The target is a NifU N-terminal domain-containing protein from Pseudomonadota, annotated to the NIF system of iron–sulfur cluster assembly; the sequence may represent a single domain. The site comprises a β-strand, the loop preceding it and an adjacent helical surface bearing both basic and hydrophobic side chains. Nothing here is measured experimentally: all structures and effects on binding are computational predictions.

Target sequence: MNQRDAFYDNTHVMKDSRMSDGFTVEQTSKSNGMWLKLFSRLDPEGRTEVHYHVHGCPHLIAITSMAIRDTQKKSIQELETLDIKKYAKIIDLPKNKKRPSFFVGRCFKRMYKAFQEGLILWNFQLQIMRSKDLKQIF

Starting 68-residue minibinder: QELSPSERNQAVARRIAKRILEDDPDDDDDDAGDEHVRISFFFSAATLRAAGLPVAAAGAYSFYYYRN

The predicted pose of the binder on its target:
């Protein structure tokens, strides 16, 4: 994906903020003027579906757009190799403006961990919901 | 020294959420500034019903992380 496409691509912008099943990762840095929210779930075949909201500079928006496109219809394991630094190079992110790249990187890493640990947490919660300890977890 | 079953379960859930939310110690971004993170897991009534679980547990369950 070239730089121009990344700035104008809104294919995976979340059109409706309601969630029925899945998880969200919302990340804010007020000092840097950056906000990113990922809306993540698995389809019935176990493939990823990710949508987003973003506010910040054009570089943040472009990096997010490219990263989002590469997270669609993947197995969770395929997300491990997502390389945010690649997108920063595509848009020629200035060497003294690396914060948007790091910010997106942290957010997508948290999403990856949430997919991995969220499945464990979800299964753990289901087992607890079926036991006497149910209310104590929630 | 002994934790009740419910206390052990809460400690496990908290530890999992901490692993998801906190920064990797090897992160190179030393001057990142502030950061607030919220992860929310959603369980619908339909999903709980299909699994044979109490639908009253439907909703969002959130975990927070904040760094100055």
């Amino acid at each position: 994906m070239n730089q121009r496409d990344a700035f104008y691509d809104n294919t995976h912008v979340m059109k409706d903020s309601r969630m029925s099943d899945g998880f969200t990762v919302e990340q804010t840095s007020k000092s840097n003027g950056m906000w990113l929210k990922l809306f993540s779930r698995l389809d019935p075949e176990g493939r990823t579906e990710v949508h987003y909201h973003v506010h910040g500079c054009p570089h943040l928006i472009a990096i997010t757009s490219m990263a989002i496109r590469d997270t669609q219809k993947k197995s969770i394991q395929e997300l491990e190799t997502l390389d945010i630094k690649k997108y920063a190079k595509i848009i020629d992110l200035p060497k003294n403006k690396k914060r948007p790249s790091f910010f997106v990187g942290r957010c997508f890493k948290r999403m990856y961990k949430a997919f991995q640990e969220g499945l464990i947490l979800w299964n753990f919660q289901l087992q607890i919901m079926r036991s006497k300890d149910l209310k104590q977890i929630f | 020294q002994e934790l009740s079953p419910s206390e052990r379960n809460q400690a496990v859930a908290r530890r999992i959420a901490k692993r998801i939310l906190e920064d990797d110690p090897d992160d190179d971004d030393d001057d990142a500034g502030d950061e607030h993170v919220r992860i929310s897991f959603f369980f619908s009534a339909a999903t709980l019903r299909a699994a044979g679980l109490p639908v009253a547990a439907a909703g969002a369950y959130s975990f927070y992380y904040y760094r100055n």

Initially, the binder's first strand pairs with target residues G22 to T28 through backbone hydrogen bonds. Its first helix lies across target R110 to I128, and an acidic loop faces target R99, R106 and K109. Every substitution below is in the binder, and each design is made from and compared with the incumbent, the best design up to that point.

D29S+D34E+A57V weakens the modelled interaction. Loop residue D29 packs against target F102 and forms a salt bridge with R106, whereas serine only grazes F102. On the first strand, D34 hydrogen-bonds to target S29, K30 and S31; the longer glutamate retains only a backbone bond to S29. V57 has no persistent contact, and the binder shifts. The lost polar contacts are a plausible cause, although the substitutions cannot be separated.

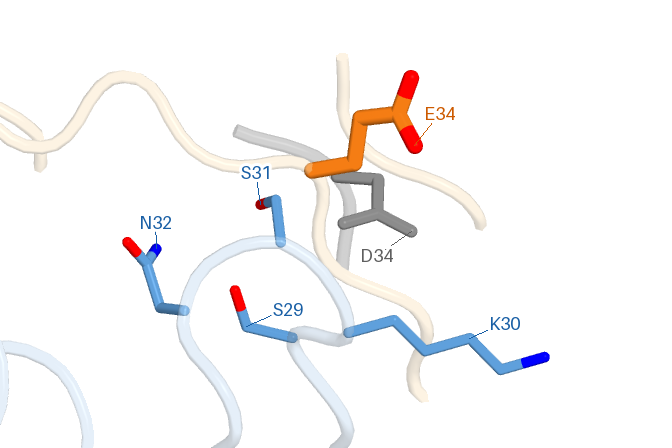
Binder D34E beside target S29, K30, S31 and N32, with the old side chain gray, the new one orange and target residues blue. Each close-up shows one of several predicted models, with close polar atoms joined by dashes; a bond that most other predictions lack is treated as absent in the text.

A13G+R19V+I20V is inferior to the starting design by the score. All three sit in the first helix. V19 still touches target E117 but cannot reproduce arginine's salt bridge, and V20 keeps isoleucine's packing on target R110, K113 and A114 without reaching E117. G13 gives up a marginal contact with target L121. Losing the charge pair and placing a flexible glycine in a helix could both contribute.

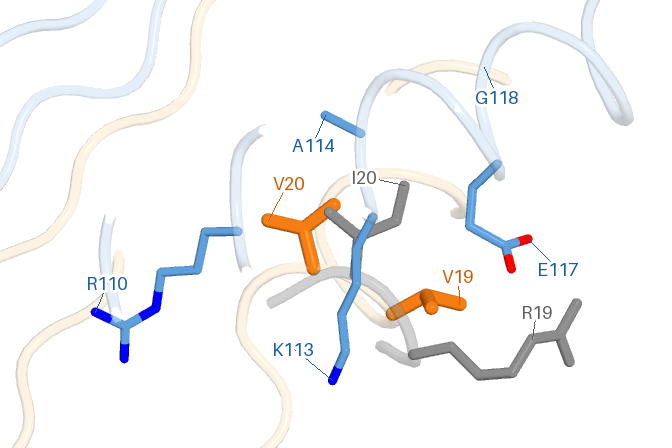
Binder I20V and R19V with target R110, K113, A114, E117 and G118.

With N9H+D31L+F43D, the modelled interaction becomes much weaker. Helix position 9 moves from target F124 and I128 to L121. In the loop, L31 packs against target R99 and F103 but forfeits aspartate's salt bridge and backbone bond to R99. Strand residue F43 rests against target W122, while its replacement only brushes S20 and D21. Putting a carboxylate at this aromatic contact is probably costly, though it is not tested alone.

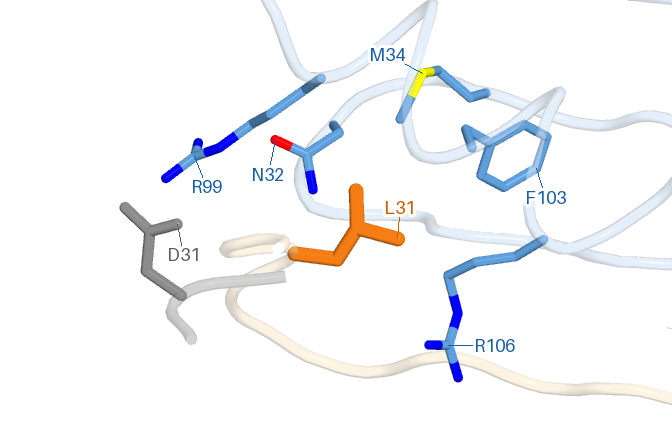
Binder D31L with target R99, F103 and R106, the old binder superposed on the new pose.

Q10L+S44E+L48Y also gives a weaker modelled interaction. S44, just past the first strand, hydrogen-bonds to target S20 and D21. Glutamate keeps a backbone bond to D21 but loses the other bonds and brings a negative charge close to that aspartate, suggesting a preference for a small, neutral side chain. In the second helix, Y48 gains a hydrogen bond to target Q125, which does not rescue the combination. Position 10 has no lasting contact in either form.

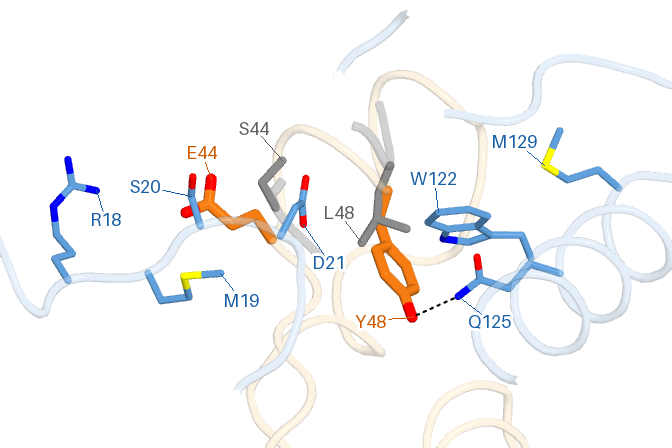
Binder S44E and L48Y with target S20, D21, W122, Q125 and M129.

The I20M+F63Y+Y65D design is markedly inferior by the score. M20 retains target K113 and A114 but no longer packs on R110 or E117. On the second strand, position 63 loses its packing against target L121, and position 65 its slight contact with R110. Reduced nonpolar packing may account for this, as may aspartate's poor suitability for a β-strand.

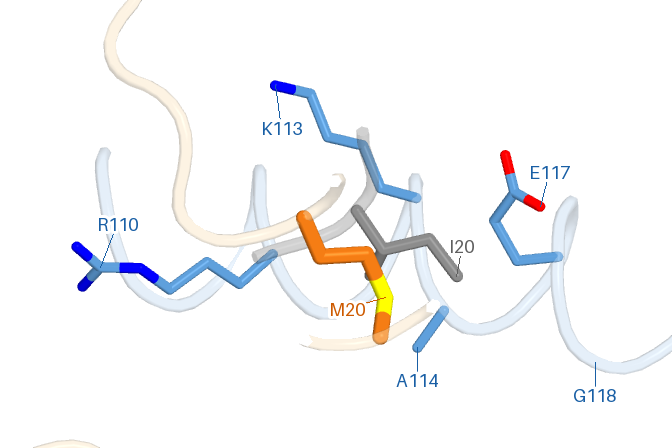
Binder I20M with target R110, K113, A114 and E117.

A60R alone weakens the modelled interaction. Neither side chain at this second-strand position makes a sustained target contact. Elsewhere, binder T47 loses its packing on target W122 and binder L21 its backbone bond to target R110, while binder F42 gains contact with target F23. The effect appears indirect, and the contacts do not establish its cause.

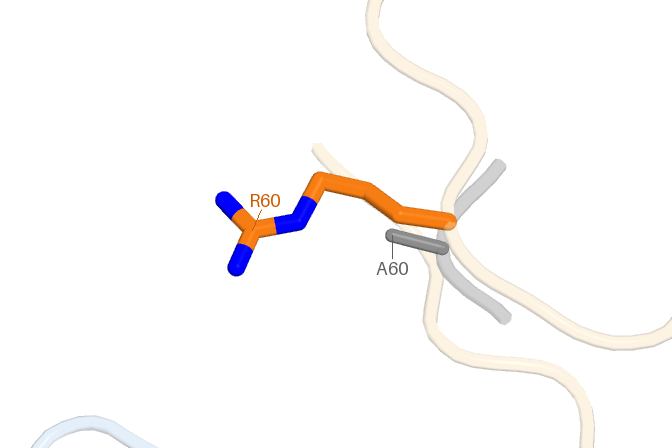
Binder A60R, with no target residue near enough to draw.

S6E leaves the modelled interaction essentially unchanged, and the starting design remains the incumbent. This first-helix position stays clear of the target. The binder shifts, losing the L21 and D23 bonds to target R110 and the V12 contact with target F124, so these appear dispensable.

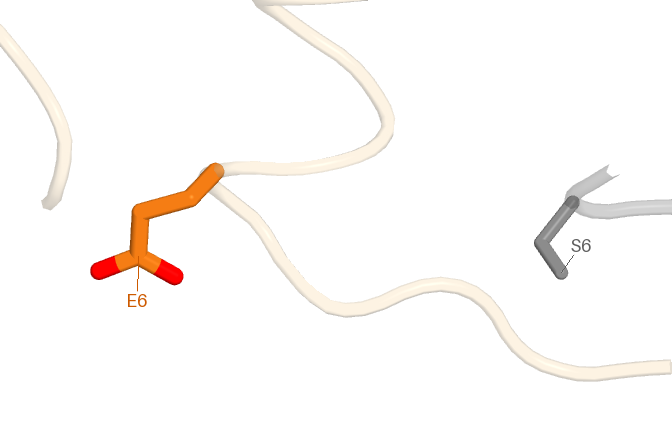
Binder S6E, with the old binder superposed on the new pose and no target residue within drawing range.

I16M+I20V+V37I strengthens the modelled interaction and becomes the incumbent. Like isoleucine, M16 packs against target E117 and L121. V20 contacts target R110, K113 and A114, and strand residue I37 keeps target R110 while losing Q27. The binder repositions, bringing T47 onto target L121 and A50 onto target F124. The gain may reflect a better overall fit of these nonpolar side chains, but none can be credited individually; I20V also occurs in an earlier, inferior design.

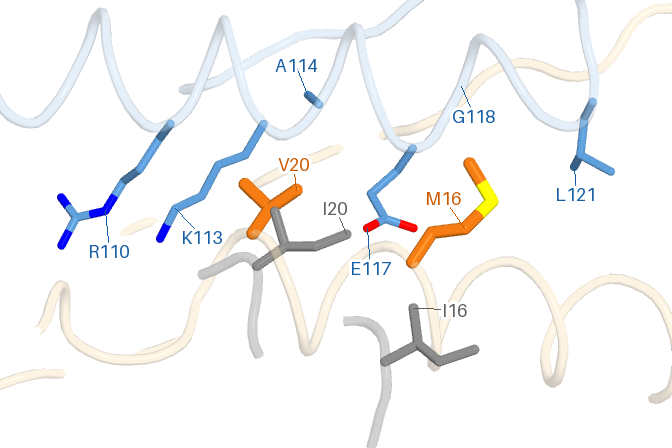
Binder I20V and I16M with target R110, K113, A114, E117 and L121, the old binder superposed on the new pose.

Against this new incumbent, A45G+A60L+Y61L scores as far inferior. G45, in the second helix, loses a glancing contact with target S17, and L60 loses one with target M14. Position 61 has no stable target contact before or after. These small losses do not explain the result. Glycine in the helix or remodelling of the second strand might disturb the binder's own fold.

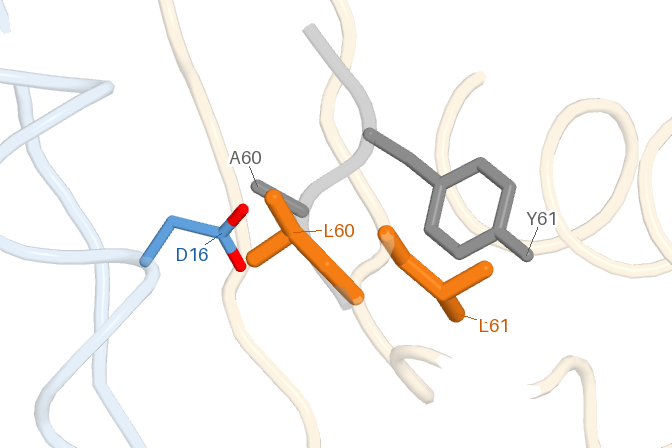
Binder A60L and Y61L with target D16, the old binder superposed on the new pose.

K18E makes the modelled interaction stronger and is carried forward. Neither residue at this first-helix position contacts the target persistently, but the charge reversal may favor approach to the basic target helix. Binder L21 gains packing on target R110, and binder R67 is no longer close to the like-charged target R106. Both changes also occur in the preceding, much inferior design, so they are insufficient as an explanation.

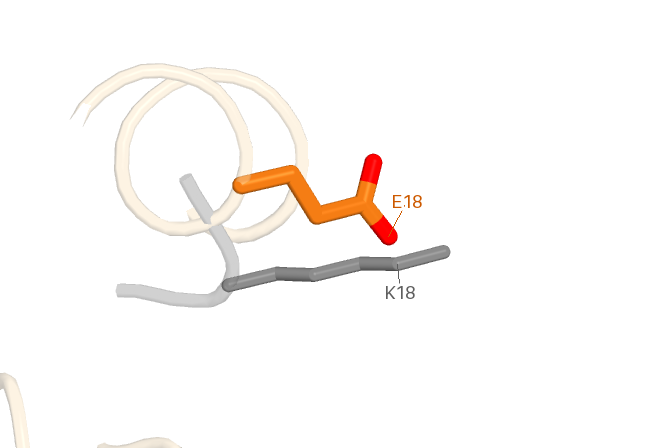
Binder K18E, with no target residue close enough to show.

A56S is on a par with the incumbent by the score and is not retained. The loop serine makes only a faint contact with target K15, where alanine has none. Binder L21 loses its packing on target R110, again suggesting that this contact matters little.

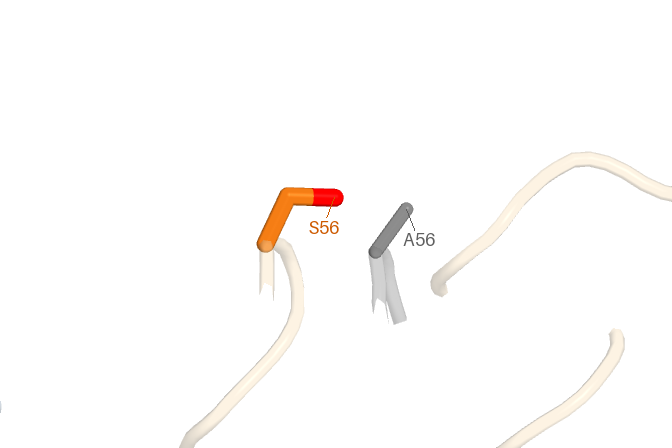
Binder A56S, shown without target residues because none is near enough.

For R67K, the modelled interaction holds about steady, so arginine stays. Both side chains place a positive charge on the second strand near target R110. The binder shifts, but any repulsion presumably persists.

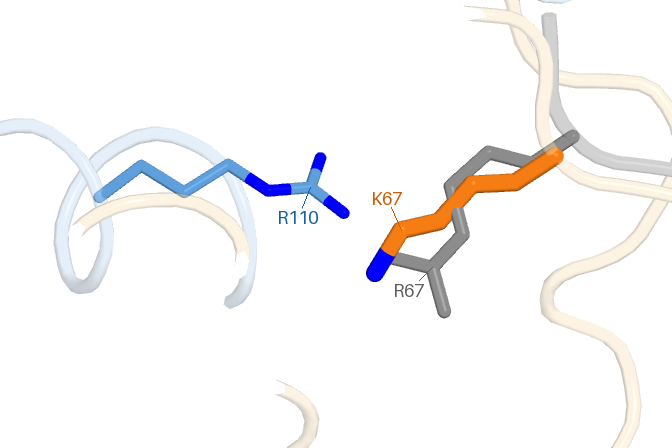
Binder R67K beside target R110.

The reversion V20I makes no appreciable difference to the score, and valine is kept. Isoleucine regains packing on target E117 and adds a backbone bond to K113, while binder F41 loses contact with target A114 and binder T47 with target W122. These changes may offset each other. Either β-branched residue fits, which suggests that I20V is not the main source of the earlier gain.

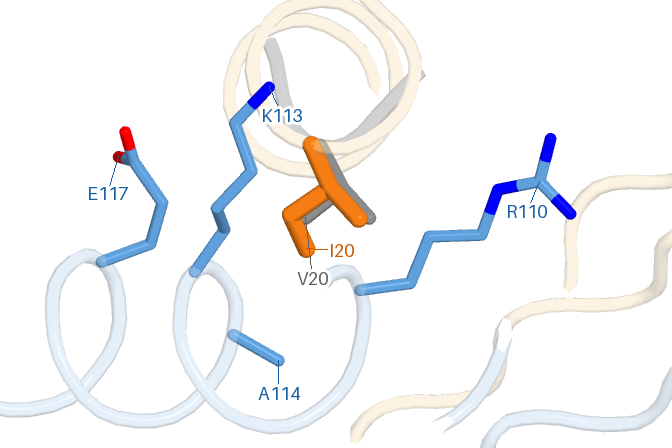
Binder V20I with target R110, K113, A114 and E117.

F42I yields a comparable modelled interaction and is not adopted. Phenylalanine packs against target M19 and S20, whereas isoleucine packs against G22. Both keep the backbone hydrogen bond to target G22, implying that strand pairing matters more here than the aromatic ring.

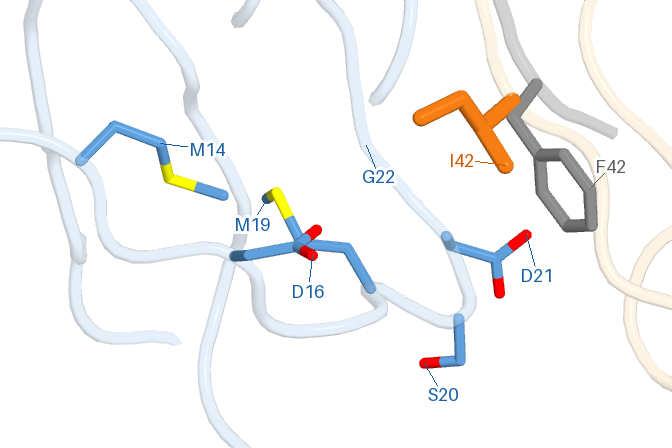
Binder F42I with target M19, S20, D21 and G22.

D29K is likewise neutral by the score, leaving the incumbent in place. In the incumbent, D29 only packs against target F102, and lysine loses that contact. Neighboring binder D30 takes it over and forms a salt bridge with target R106, while binder D28 pairs with target K85. The acidic loop seems to compensate by rearranging.

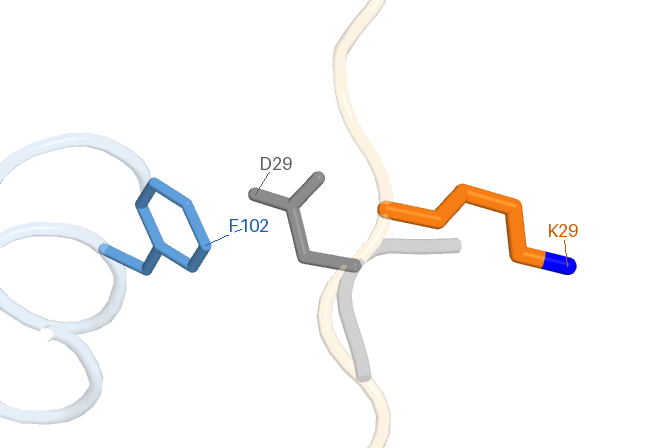
Binder D29K beside target F102.

I37E+F41M+A46T is far inferior by the score, and no reliable binding pose is predicted. In the incumbent, strand residues I37 and F41 pack against target R110 and against target F23 and A114, respectively, while helix residue A46 just reaches target Q125. The new contacts cannot be interpreted. Replacing two nonpolar anchors on the pairing strand may be responsible, even though glutamate could in principle pair with R110.

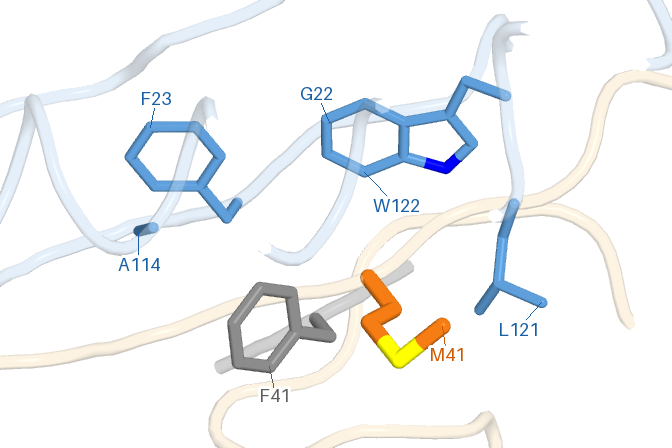
Binder F41M with target F23, A114, L121 and W122, the variant superposed on the earlier design's pose.

The best design overall carries I16M+K18E+I20V+V37I. It is far superior to the starting design by the score, and its interface is predicted with confidence.

Final sequence: QELSPSERNQAVARRMAERVLEDDPDDDDDDAGDEHIRISFFFSAATLRAAGLPVAAAGAYSFYYYRN

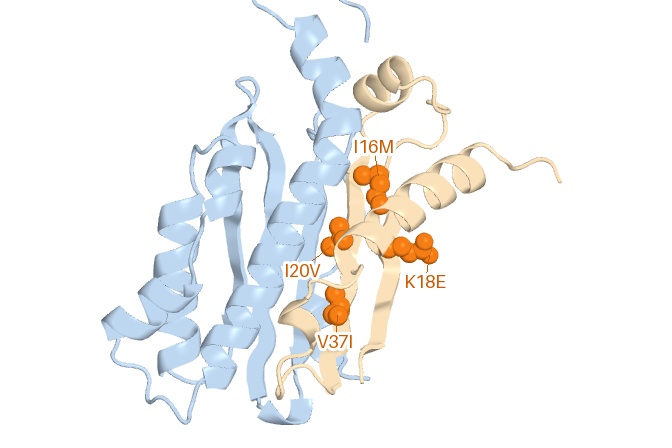
The final complex, with the target pale blue, the binder pale orange and side chains that differ from the start as orange spheres.

The predictions favor a binder that extends the target's sheet, with backbone bonds from binder positions 36, 38, 40 and 42 to target T28, E26, T24 and G22. Nonpolar side chains suit the adjoining surface: M16 against target E117 and L121, valine or isoleucine at 20 against target R110, K113 and A114, I37 against target R110, F41 against target F23 and A114, and F43 against target L121. Position 42 accepts phenylalanine or isoleucine. Small hydroxyl-bearing residues at 44 and 47 complement target D21, and binder R38 pairs with target E26.

Acidic binder residues suit the basic patch, with D24 and D26 engaging target K109, D31 engaging R99, and E35 engaging R106 and R110. Glutamate is also favored over lysine at binder position 18, despite making no steady contact. Arginine at binder position 60 is disfavored. On the less certain evidence of combined substitutions, the predictions also argue against acidic residues at binder positions 37, 43, 44 and 65, glycine in the helices, and removal of the polar contacts made by binder D31 and D34.